Client: The target is an Amphi-Trp domain-containing protein from Fundidesulfovibrio: MSDKTVLLDVEETMLRYDAAVALRKLADDLAQGTLPSAEGGVAVGETLKVEMKGKVKPKDAGVKGSLKVELSWRT

My starting design is an antibody Fv: VH: EVQLVQSGAEVKKPGSSVKVSCKASGGTSRNYVISWVRQAPGQGLEWMGGILMIFGKANYAQKFQGRVTITADESTSTAYMELSSLRSEDTAVYYCARHLYQLPLITSWGQGTLVTVSS VL: NFMLTQPHSVSESPGKTVTISCTRSSGSIEYYGVYWYQQRPGSAPTTVIYRESGRPSGVPDRFSGSIDSSSNSASLTISGLKTEDEADYYCQSGDTRTDLIVFGGGTKLTVL

Predicted structure:
């Protein structure tokens, strides 16, 4: 049986500087070892599998870029 | 575009409590905070506290700790602010405001709720 | 905890430029971010600048923001001043470690 609890669900348009502030908050939470939850916090594993993928591709007269980050752990 | 609609104005006696509601509609993120900001006549904006809606987790400015209670009903996207032991100094317009948990930039404001405390 | 300090009032003539300052007492204003709100009499606040150069849709480009890291301050600059710009202006910052939000005391802008 699989139970999922959503900890983070953000879909917003923002300036890249504001995106950096938001990412710093997430980095601070990771460094403290917990993420917010209904029960006070969810522990983050001491070691993480880290995947980071960035790409750009031509689109019309410019480029389309993306940066994806996936962090996973077990405790 | 997120819209915040607050409950109507209230007139209260000293020593009583008031509970103001704020209903959010629109938006795509679930990790948002509804903050409460008050403004006494002729005064500035004062943050009282906020609630992370997805988890119902509130935090409070130290000045209001013990007198304010902020709650949420995520199923109706509604936050509530209750201020107890009212005094004439609590006469103010009370705004709700939305921002992300990760970013304290307020992107939407409620219309404000005037609370008048008269003896 | 920290404070944000703004001048109580500023004034200037139509067509001129005015600058409103906001100084953070501790912690880097650049790290934590700074945001500006306009409040006209009898109205709820509205967001006018996200930080240095970001502005919401519908906000004229004559509104601009800047940060001076050496003085740990931010500035809201309004060029080509119009009478409709007469309002109270608040800066706001936060603390991502404690989830606190702090507003400056507000600046009343008078357009002569």
């Amino acid at each position: 049986m699989s139970d999922k609890t959503v900890l983070l669900d953000v879909e917003e348009t923002m300036l890249r500087y504001d995106a950096a502030v938001a990412l710093r908050k997430l980095a601070d939470d990771l460094a403290q070892g917990t993420l917010p939850s209904a029960e006070g916090g969810v522990a983050v594993g001491e070691t993480l599998k880290v995947e980071m993928k960035g790409k750009v591709k031509p689109k019309d007269a410019g480029v389309k870029g993306s940066l994806k980050v996936e962090l996973s752990w077990r405790t | 575009e997120v819209q915040l609609v607050q409950s109507g104005a209230e007139v209260k006696k000293p020593g009583s409590s008031v509970k103001v509601s704020c209903k959010a509609s629109g938006g795509t993120s679930r990790n948002y905070v509804i903050s409460w900001v008050r403004q006494a006549p002729g005064q500035g904006l004062e943050w009282m506290g906020g609630i992370l809606m997805i988890f119902g987790k509130a935090n409070y400015a130290q000045k209001f700790q013990g007198r304010v209670t902020i709650t949420a009903d995520e199923s109706t996207s509604t936050a509530y602010m209750e201020l107890s032991s009212l005094r004439s100094e609590d006469t103010a317009v009370y705004y709700c405001a939305r921002h992300l948990y990760q970013l304290p930039l307020i992107t939407s404001w409620g219309q404000g709720t005037l609370v008048t405390v008269s003896s | 905890n920290f404070m944000l300090t703004q001048p109580h009032s500023v004034s200037e003539s139509p067509g001129k430029t005015v600058t409103i300052s906001c100084t953070r007492s501790s912690g880097s204003i650049e790290y934590y971010g700074v945001y500006w709100y306009q409040q006209r009499p009898g109205s709820a606040p509205t967001t006018v600048i996200y930080r240095e150069s970001g502005r919401p849709s519908g906000v004229p480009d004559r509104f601009s923001g800047s940060i001076d890291s050496s003085s740990n301050s931010a500035s809201l600059t309004i060029s080509g001043l119009k009478t409709e710009d007469e309002a109270d202006y608040y800066c706001q910052s936060g603390d991502t470690r404690t989830d606190l939000i702090v507003f400056g005391g507000g600046t009343k802008l008078t357009v002569l």

How does it sit?

Consultant: The structures, and each verdict on binding, are computed rather than measured. Numbering runs sequentially along each chain; binder residues are marked VH or VL, and unmarked residues are the target's.

VH Tyr101, VH Gln102 and VH Leu103 in CDR-H3 lie against a target helix, where VL Asp99 forms a salt bridge with Lys25. CDR-H1 hydrogen-bonds to the loop around Asp9, and VH Phe55 in CDR-H2 rests against Leu7 and Pro36 through Ala38.

Client: Does VH Lys57→Ile/VL Arg55→Met help or hurt?

Consultant: It is predicted to help, and both are kept. VH Ile57 grazes Pro36 and Ser37 instead of Gly40, while VL position 55 makes no steady contact either way. Two positive charges go, but the contacts don't explain the gain.

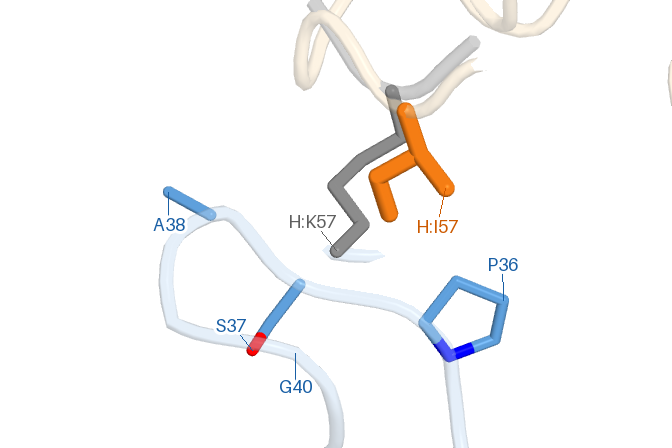
VH Lys57→Ile near Pro36, Ser37 and Gly40, with the old side chain gray, the new orange and target residues blue. Throughout, dashed lines are the polar contacts of just the one model drawn; only those that persist from model to model count as bonds in the text.

Client: Does VH Arg30→Asn weaken binding?

Consultant: No, it strengthens predicted binding and carries forward. CDR-H1 gives up backbone hydrogen bonds to Asp9 and Glu11, but VH Tyr101 gains packing against Leu8 and Asp29, so the benefit may be indirect.

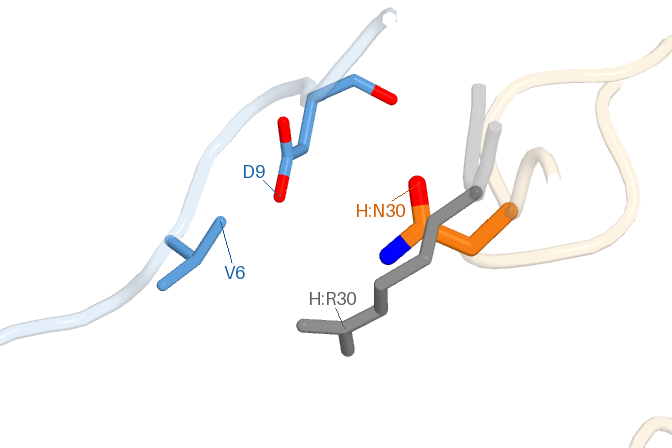
VH Arg30→Asn near Val6 and Asp9.

Client: Is VH Ser29→Phe/VH Leu52→Phe/VH Gln102→Tyr predicted to improve on the best design so far?

Consultant: No, a step backward. VH Phe29 finds no partner, and VH Phe52 simply retains Pro36. VH Tyr102 reaches Leu8 while VH Asn31 and VH Tyr101 lose it, suggesting competition for space.

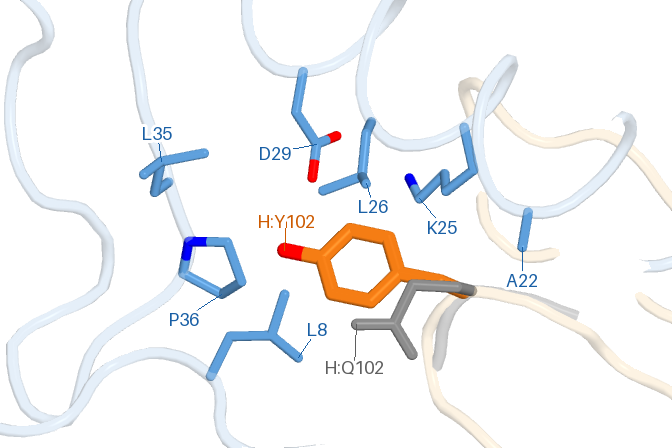
VH Gln102→Tyr near Leu8, Ala22 and Lys25.

Client: Does VH Asn30→Leu/VL Tyr32→Trp/VL Arg97→Ser help or hurt?

Consultant: It hurts, by prediction. CDR-H1 recovers its backbone bonds, but VL Ser97 drops arginine's contacts with Asp28 and Gln32, and VH Tyr101 loses packing against Leu8 and Asp29. VL Trp32 only brushes the helix.

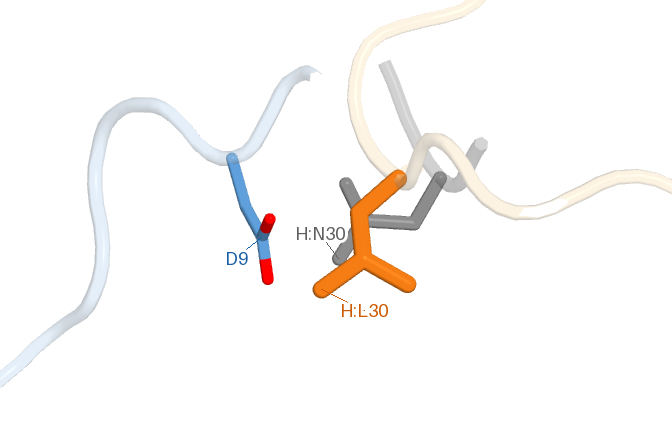
VH Asn30→Leu beside Asp9.

Client: Does VH Leu105→Arg/VL Tyr31→Trp/VL Arg51→Pro weaken binding?

Consultant: No, modelled binding strengthens, and all three stay. VH Arg105 forms a salt bridge with Asp18, which leucine hardly reached. VL Trp31 hydrogen-bonds to Asp28, VL Pro51 retains Leu15, and Tyr17 gains contacts. Charge pairing plausibly contributes, though no substitution is isolated.

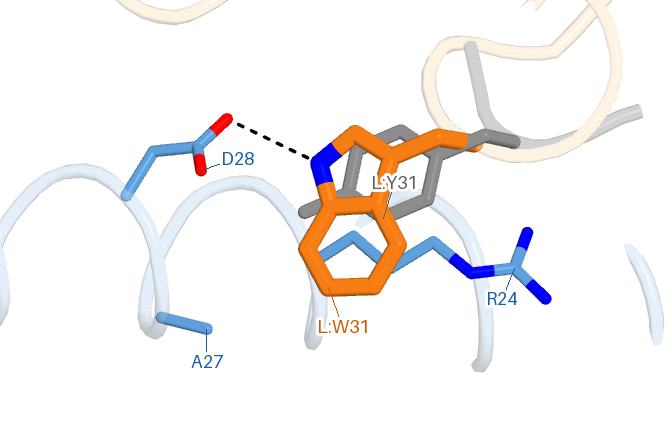
VL Tyr31→Trp near Arg24 and Asp28.

Client: Is the VH Asn30→Arg/VH Gln102→Tyr/VL Trp31→Tyr variant an improvement?

Consultant: No, a predicted setback. VH Arg30 has no steady contact, while VL Tyr31 preserves the Asp28 bond. VH Tyr102 again reaches Leu8 as VH Tyr101 loses it, consistent with crowding.

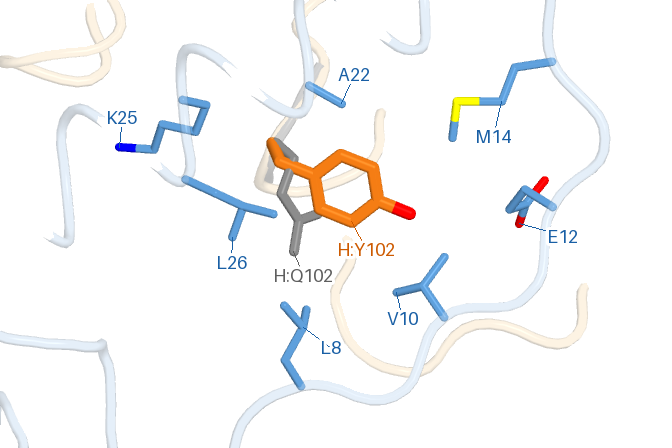
VH Gln102→Tyr near Leu8, Val10 and Met14.

Client: Does VH Phe55→Tyr/VH Tyr101→Trp/VL Arg97→Glu help or hurt?

Consultant: It is expected to hurt. VH Tyr55 adds a bond to Val6's backbone, but VH Trp101 keeps only Pro36, losing hydrogen bonds to Lys25 and Asp29. VL Glu97 leaves Asp28, perhaps through charge repulsion, and the Lys25 salt bridge disappears.

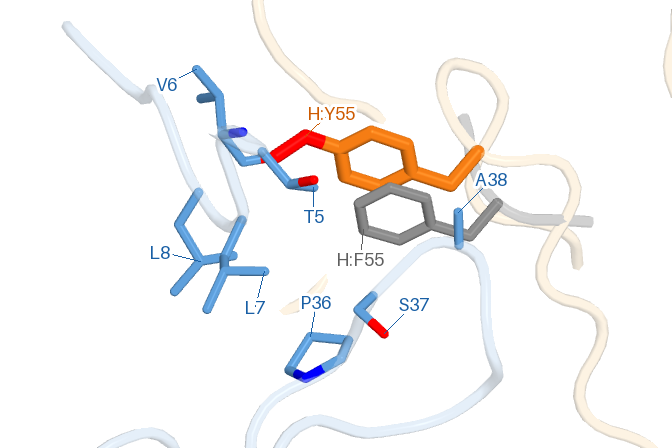
VH Phe55→Tyr near Val6, Leu7 and Ser37.

Client: Does VH Asn30→Asp/VH Tyr101→Leu/VL Pro51→Glu weaken binding?

Consultant: Yes, predicted binding falls sharply. No reliable pose emerges, so there are no new contacts to interpret. Leucine lacks the hydrogen-bonding hydroxyl of VH Tyr101, but either added acid could also matter.

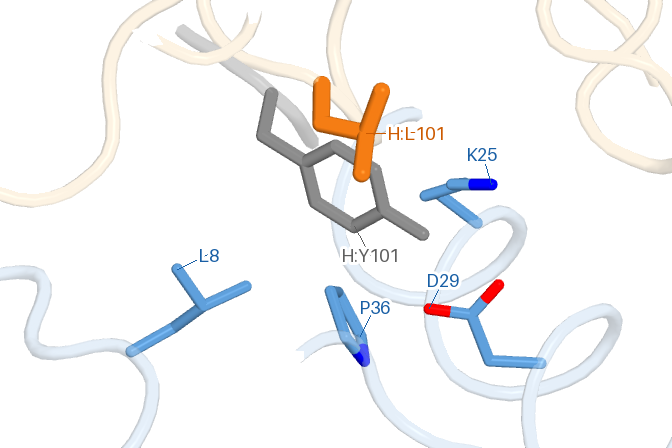
VH Tyr101→Leu laid onto the earlier design's pose, near Leu8, Lys25, Asp29 and Pro36.

Client: Would VH Leu103→Gln/VL Gly33→Gln/VL Arg97→Lys beat the best design so far?

Consultant: No, it is predicted to be far worse. VH Gln103 adds a hydrogen bond to Asp18 but puts a polar group beside hydrophobic Val21. VL Gln33 adds bulk there, possibly explaining the lost Tyr17 contacts. VL Lys97 still reaches Asp28.

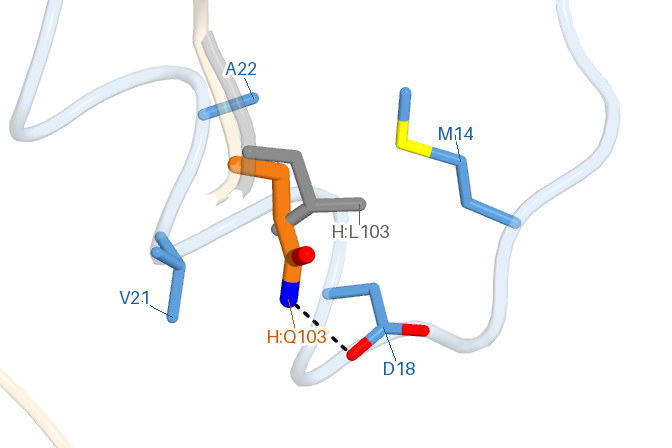
VH Leu103→Gln near Asp18 and Val21.

Client: Does VH Phe55→His help or hurt?

Consultant: Neither, by prediction, so phenylalanine stays. Histidine's ring covers the same four residues and adds a hydrogen bond to Leu7's backbone, without evident benefit.

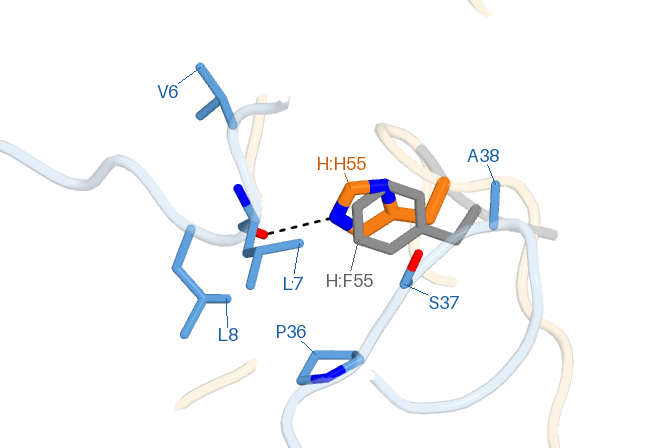
VH Phe55→His near Leu7, Pro36, Ser37 and Ala38.

Client: Does VH Leu103→Ile/VL Thr96→Val/VL Asp99→Tyr weaken binding?

Consultant: Yes, the computed loss is large. VH Ile103 trades Val21 for Met14 and Ala22. VL Val96 lacks threonine's hydroxyl and loses the Asp28 bond, while VL Tyr99 forfeits the Lys25 salt bridge. Any of these could contribute.

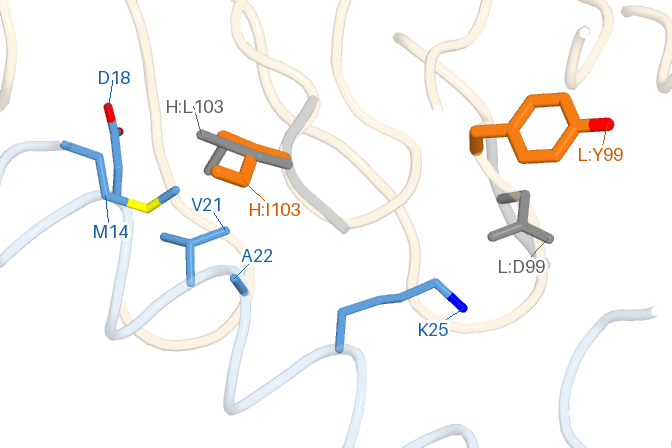
VH Leu103→Ile/VL Asp99→Tyr near Asp18, Val21 and Lys25.

Client: Is VH Phe55→Asn/VH Tyr101→Lys/VL Gly33→Pro predicted to be an improvement?

Consultant: No, a large step backward. VH Lys101 retains only Pro36, and its charge may sit poorly near Lys25. VH Asn55 exchanges most of the ring's packing for a bond to Ser37's backbone. VL Pro33 meets Tyr17, but neighboring VL Val34 loses its hydrogen bond there.

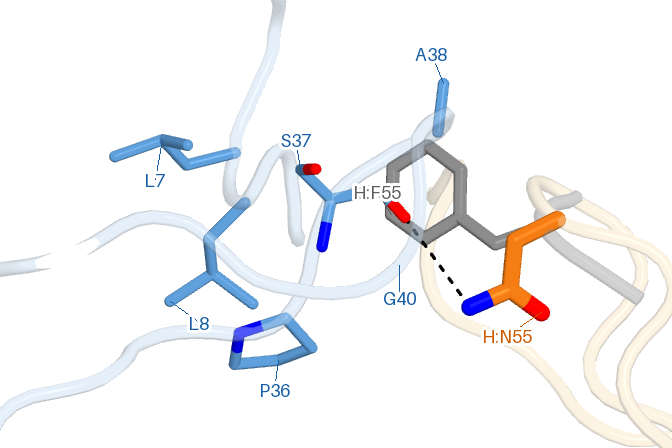
VH Phe55→Asn near Ser37 and Ala38.

Client: Does VH Gln102→Tyr/VH Leu103→Tyr help or hurt?

Consultant: It hurts predicted binding. The rings keep the old contacts and add Leu8, Val10 and Met14, yet VH Tyr101 loses packing against Asp29, and VH Leu52 against Pro36. The extra bulk may unsettle its neighbors.

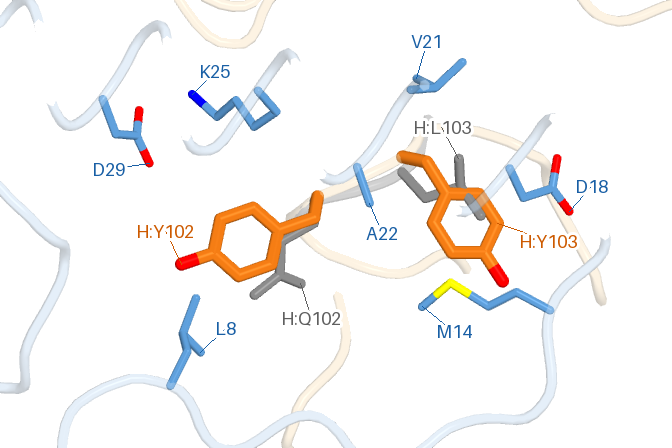
VH Gln102→Tyr/VH Leu103→Tyr near Leu8, Met14 and Val21.

Client: Does VL Pro51→Leu/VL Pro56→Asp/VL Asp99→Tyr weaken binding?

Consultant: Yes, it is predicted to. VL Leu51 contacts Tyr17 instead of Leu15, and VL Asp56 remains peripheral. VL Tyr99 again removes the Lys25 salt bridge, a plausible but unisolated cause.

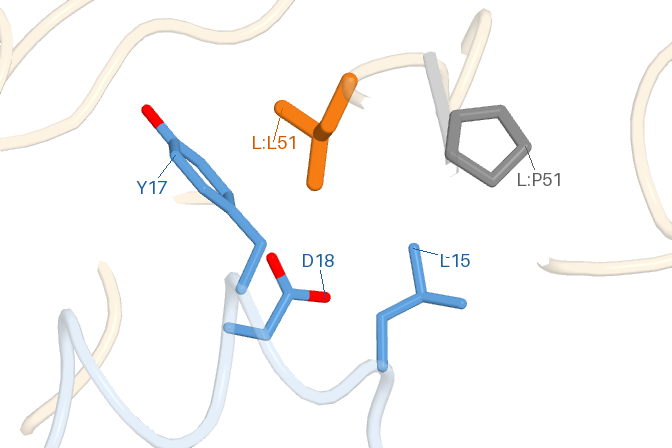
VL Pro51→Leu near Leu15 and Tyr17.

Client: Is VH Ile57→Leu an improvement on the best design so far?

Consultant: No, the predictions are roughly equal, so isoleucine stays. Leucine lies against Pro36 and Gly40, where isoleucine only skimmed the strand, but that packing seems to matter little.

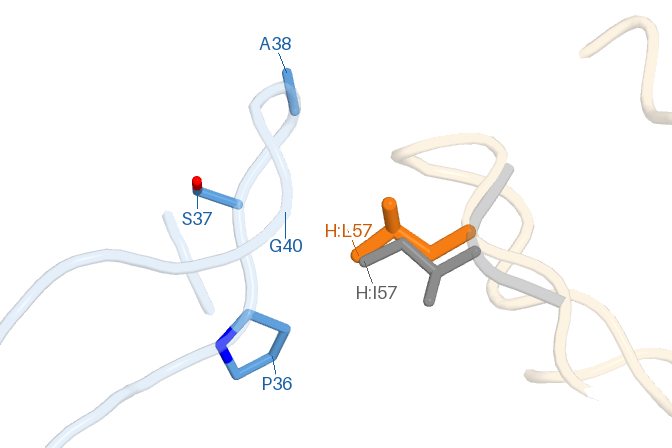
VH Ile57→Leu near Pro36 and Gly40.

Client: Does VH Phe55→Met help or hurt?

Consultant: It hurts modelled binding. Methionine keeps Pro36 and Ser37 and reaches Gly40, but loses Leu7 and Ala38. It may suffer from giving up ring packing without gaining a hydrogen bond.

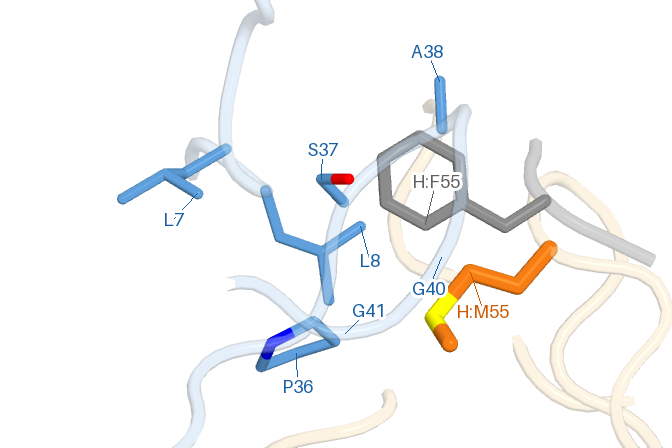
VH Phe55→Met near Leu7, Ala38 and Gly40.

Client: Does VH Leu103→Tyr/VL Met55→Trp weaken binding?

Consultant: Yes, greatly, according to the prediction. VH Tyr103 adds Met14, but its CDR-H3 neighbors lose packing against Lys25 and Asp29. VL Trp55 loses the Leu15 contact that methionine now makes. Either ring may be too bulky.

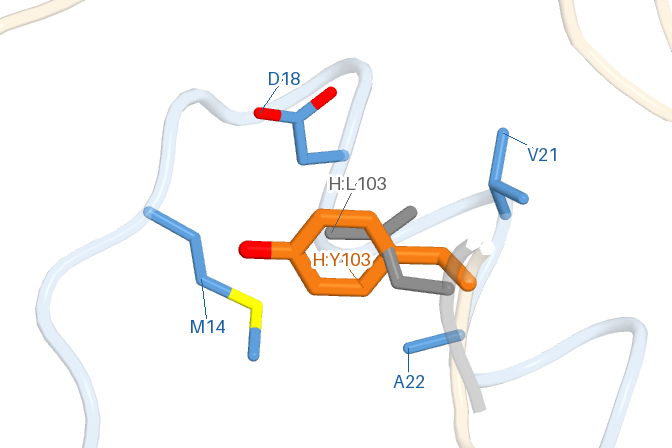
VH Leu103→Tyr near Met14, Asp18 and Val21.

Client: Is the VH Tyr32→Gln/VH Phe55→Gln/VL Tyr32→Asn variant predicted to be an improvement?

Consultant: Yes, and all three are kept. VH Gln55 sheds packing but retains Ala38 and bonds to Ser37's backbone, while VH Ile54 gains Ala38 and VH Asn31 bonds to Asp9's backbone. Neither position 32 touches the target much, before or after. VH Asn55 made the same contacts in a much poorer variant, so glutamine there can't take sole credit.

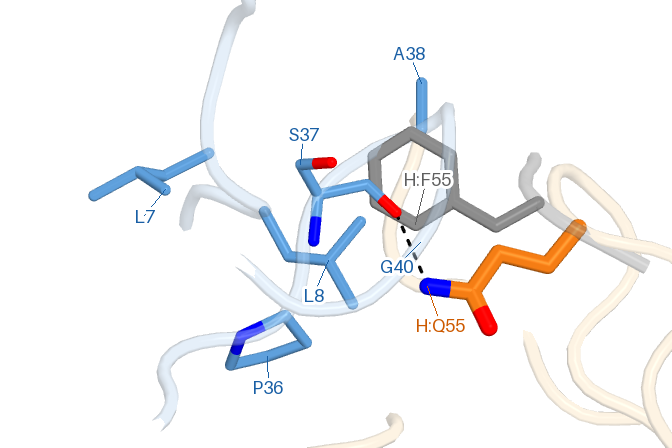
VH Phe55→Gln near Ser37 and Ala38.

Client: Which design is best overall?

Consultant: That last variant, with a confidently modelled interface and far better predicted binding than the start: VH: EVQLVQSGAEVKKPGSSVKVSCKASGGTSNNQVISWVRQAPGQGLEWMGGILMIQGIANYAQKFQGRVTITADESTSTAYMELSSLRSEDTAVYYCARHLYQLPRITSWGQGTLVTVSS VL: NFMLTQPHSVSESPGKTVTISCTRSSGSIEWNGVYWYQQRPGSAPTTVIYPESGMPSGVPDRFSGSIDSSSNSASLTISGLKTEDEADYYCQSGDTRTDLIVFGGGTKLTVL

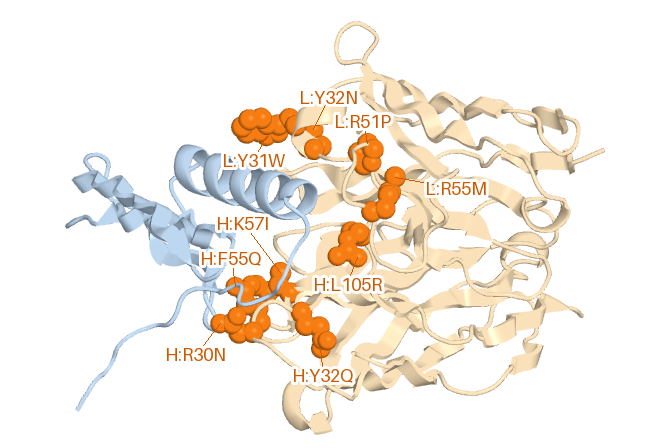
The final complex, with the target pale blue, the binder pale orange and side chains differing from the start as orange spheres.

Client: What does this target want from a binder?

Consultant: The predictions favor a CDR-H3 fitted to the helix: VH Tyr101 hydrogen-bonding to Lys25 and Asp29, a slim, polar VH Gln102, and hydrophobic VH Leu103 against Val21. Around it they favor complementary charges, pairing VH Arg105 with Asp18, VH Arg98 with Glu12, VL Arg97 with Asp28, and VL Asp99 with Lys25. VL Trp31 and VL Thr96 add hydrogen bonds to Asp28.

At the edges, they prefer asparagine to arginine at VH position 30, and accept phenylalanine, histidine or, alongside other changes, glutamine at VH position 55, where methionine does worse. They argue against replacing VH Tyr101 or VH Leu103, putting tyrosine at VH position 102, enlarging VL Gly33, or removing the charge of VL Asp99. Those warnings all come from combined substitutions, so each position's share remains an inference.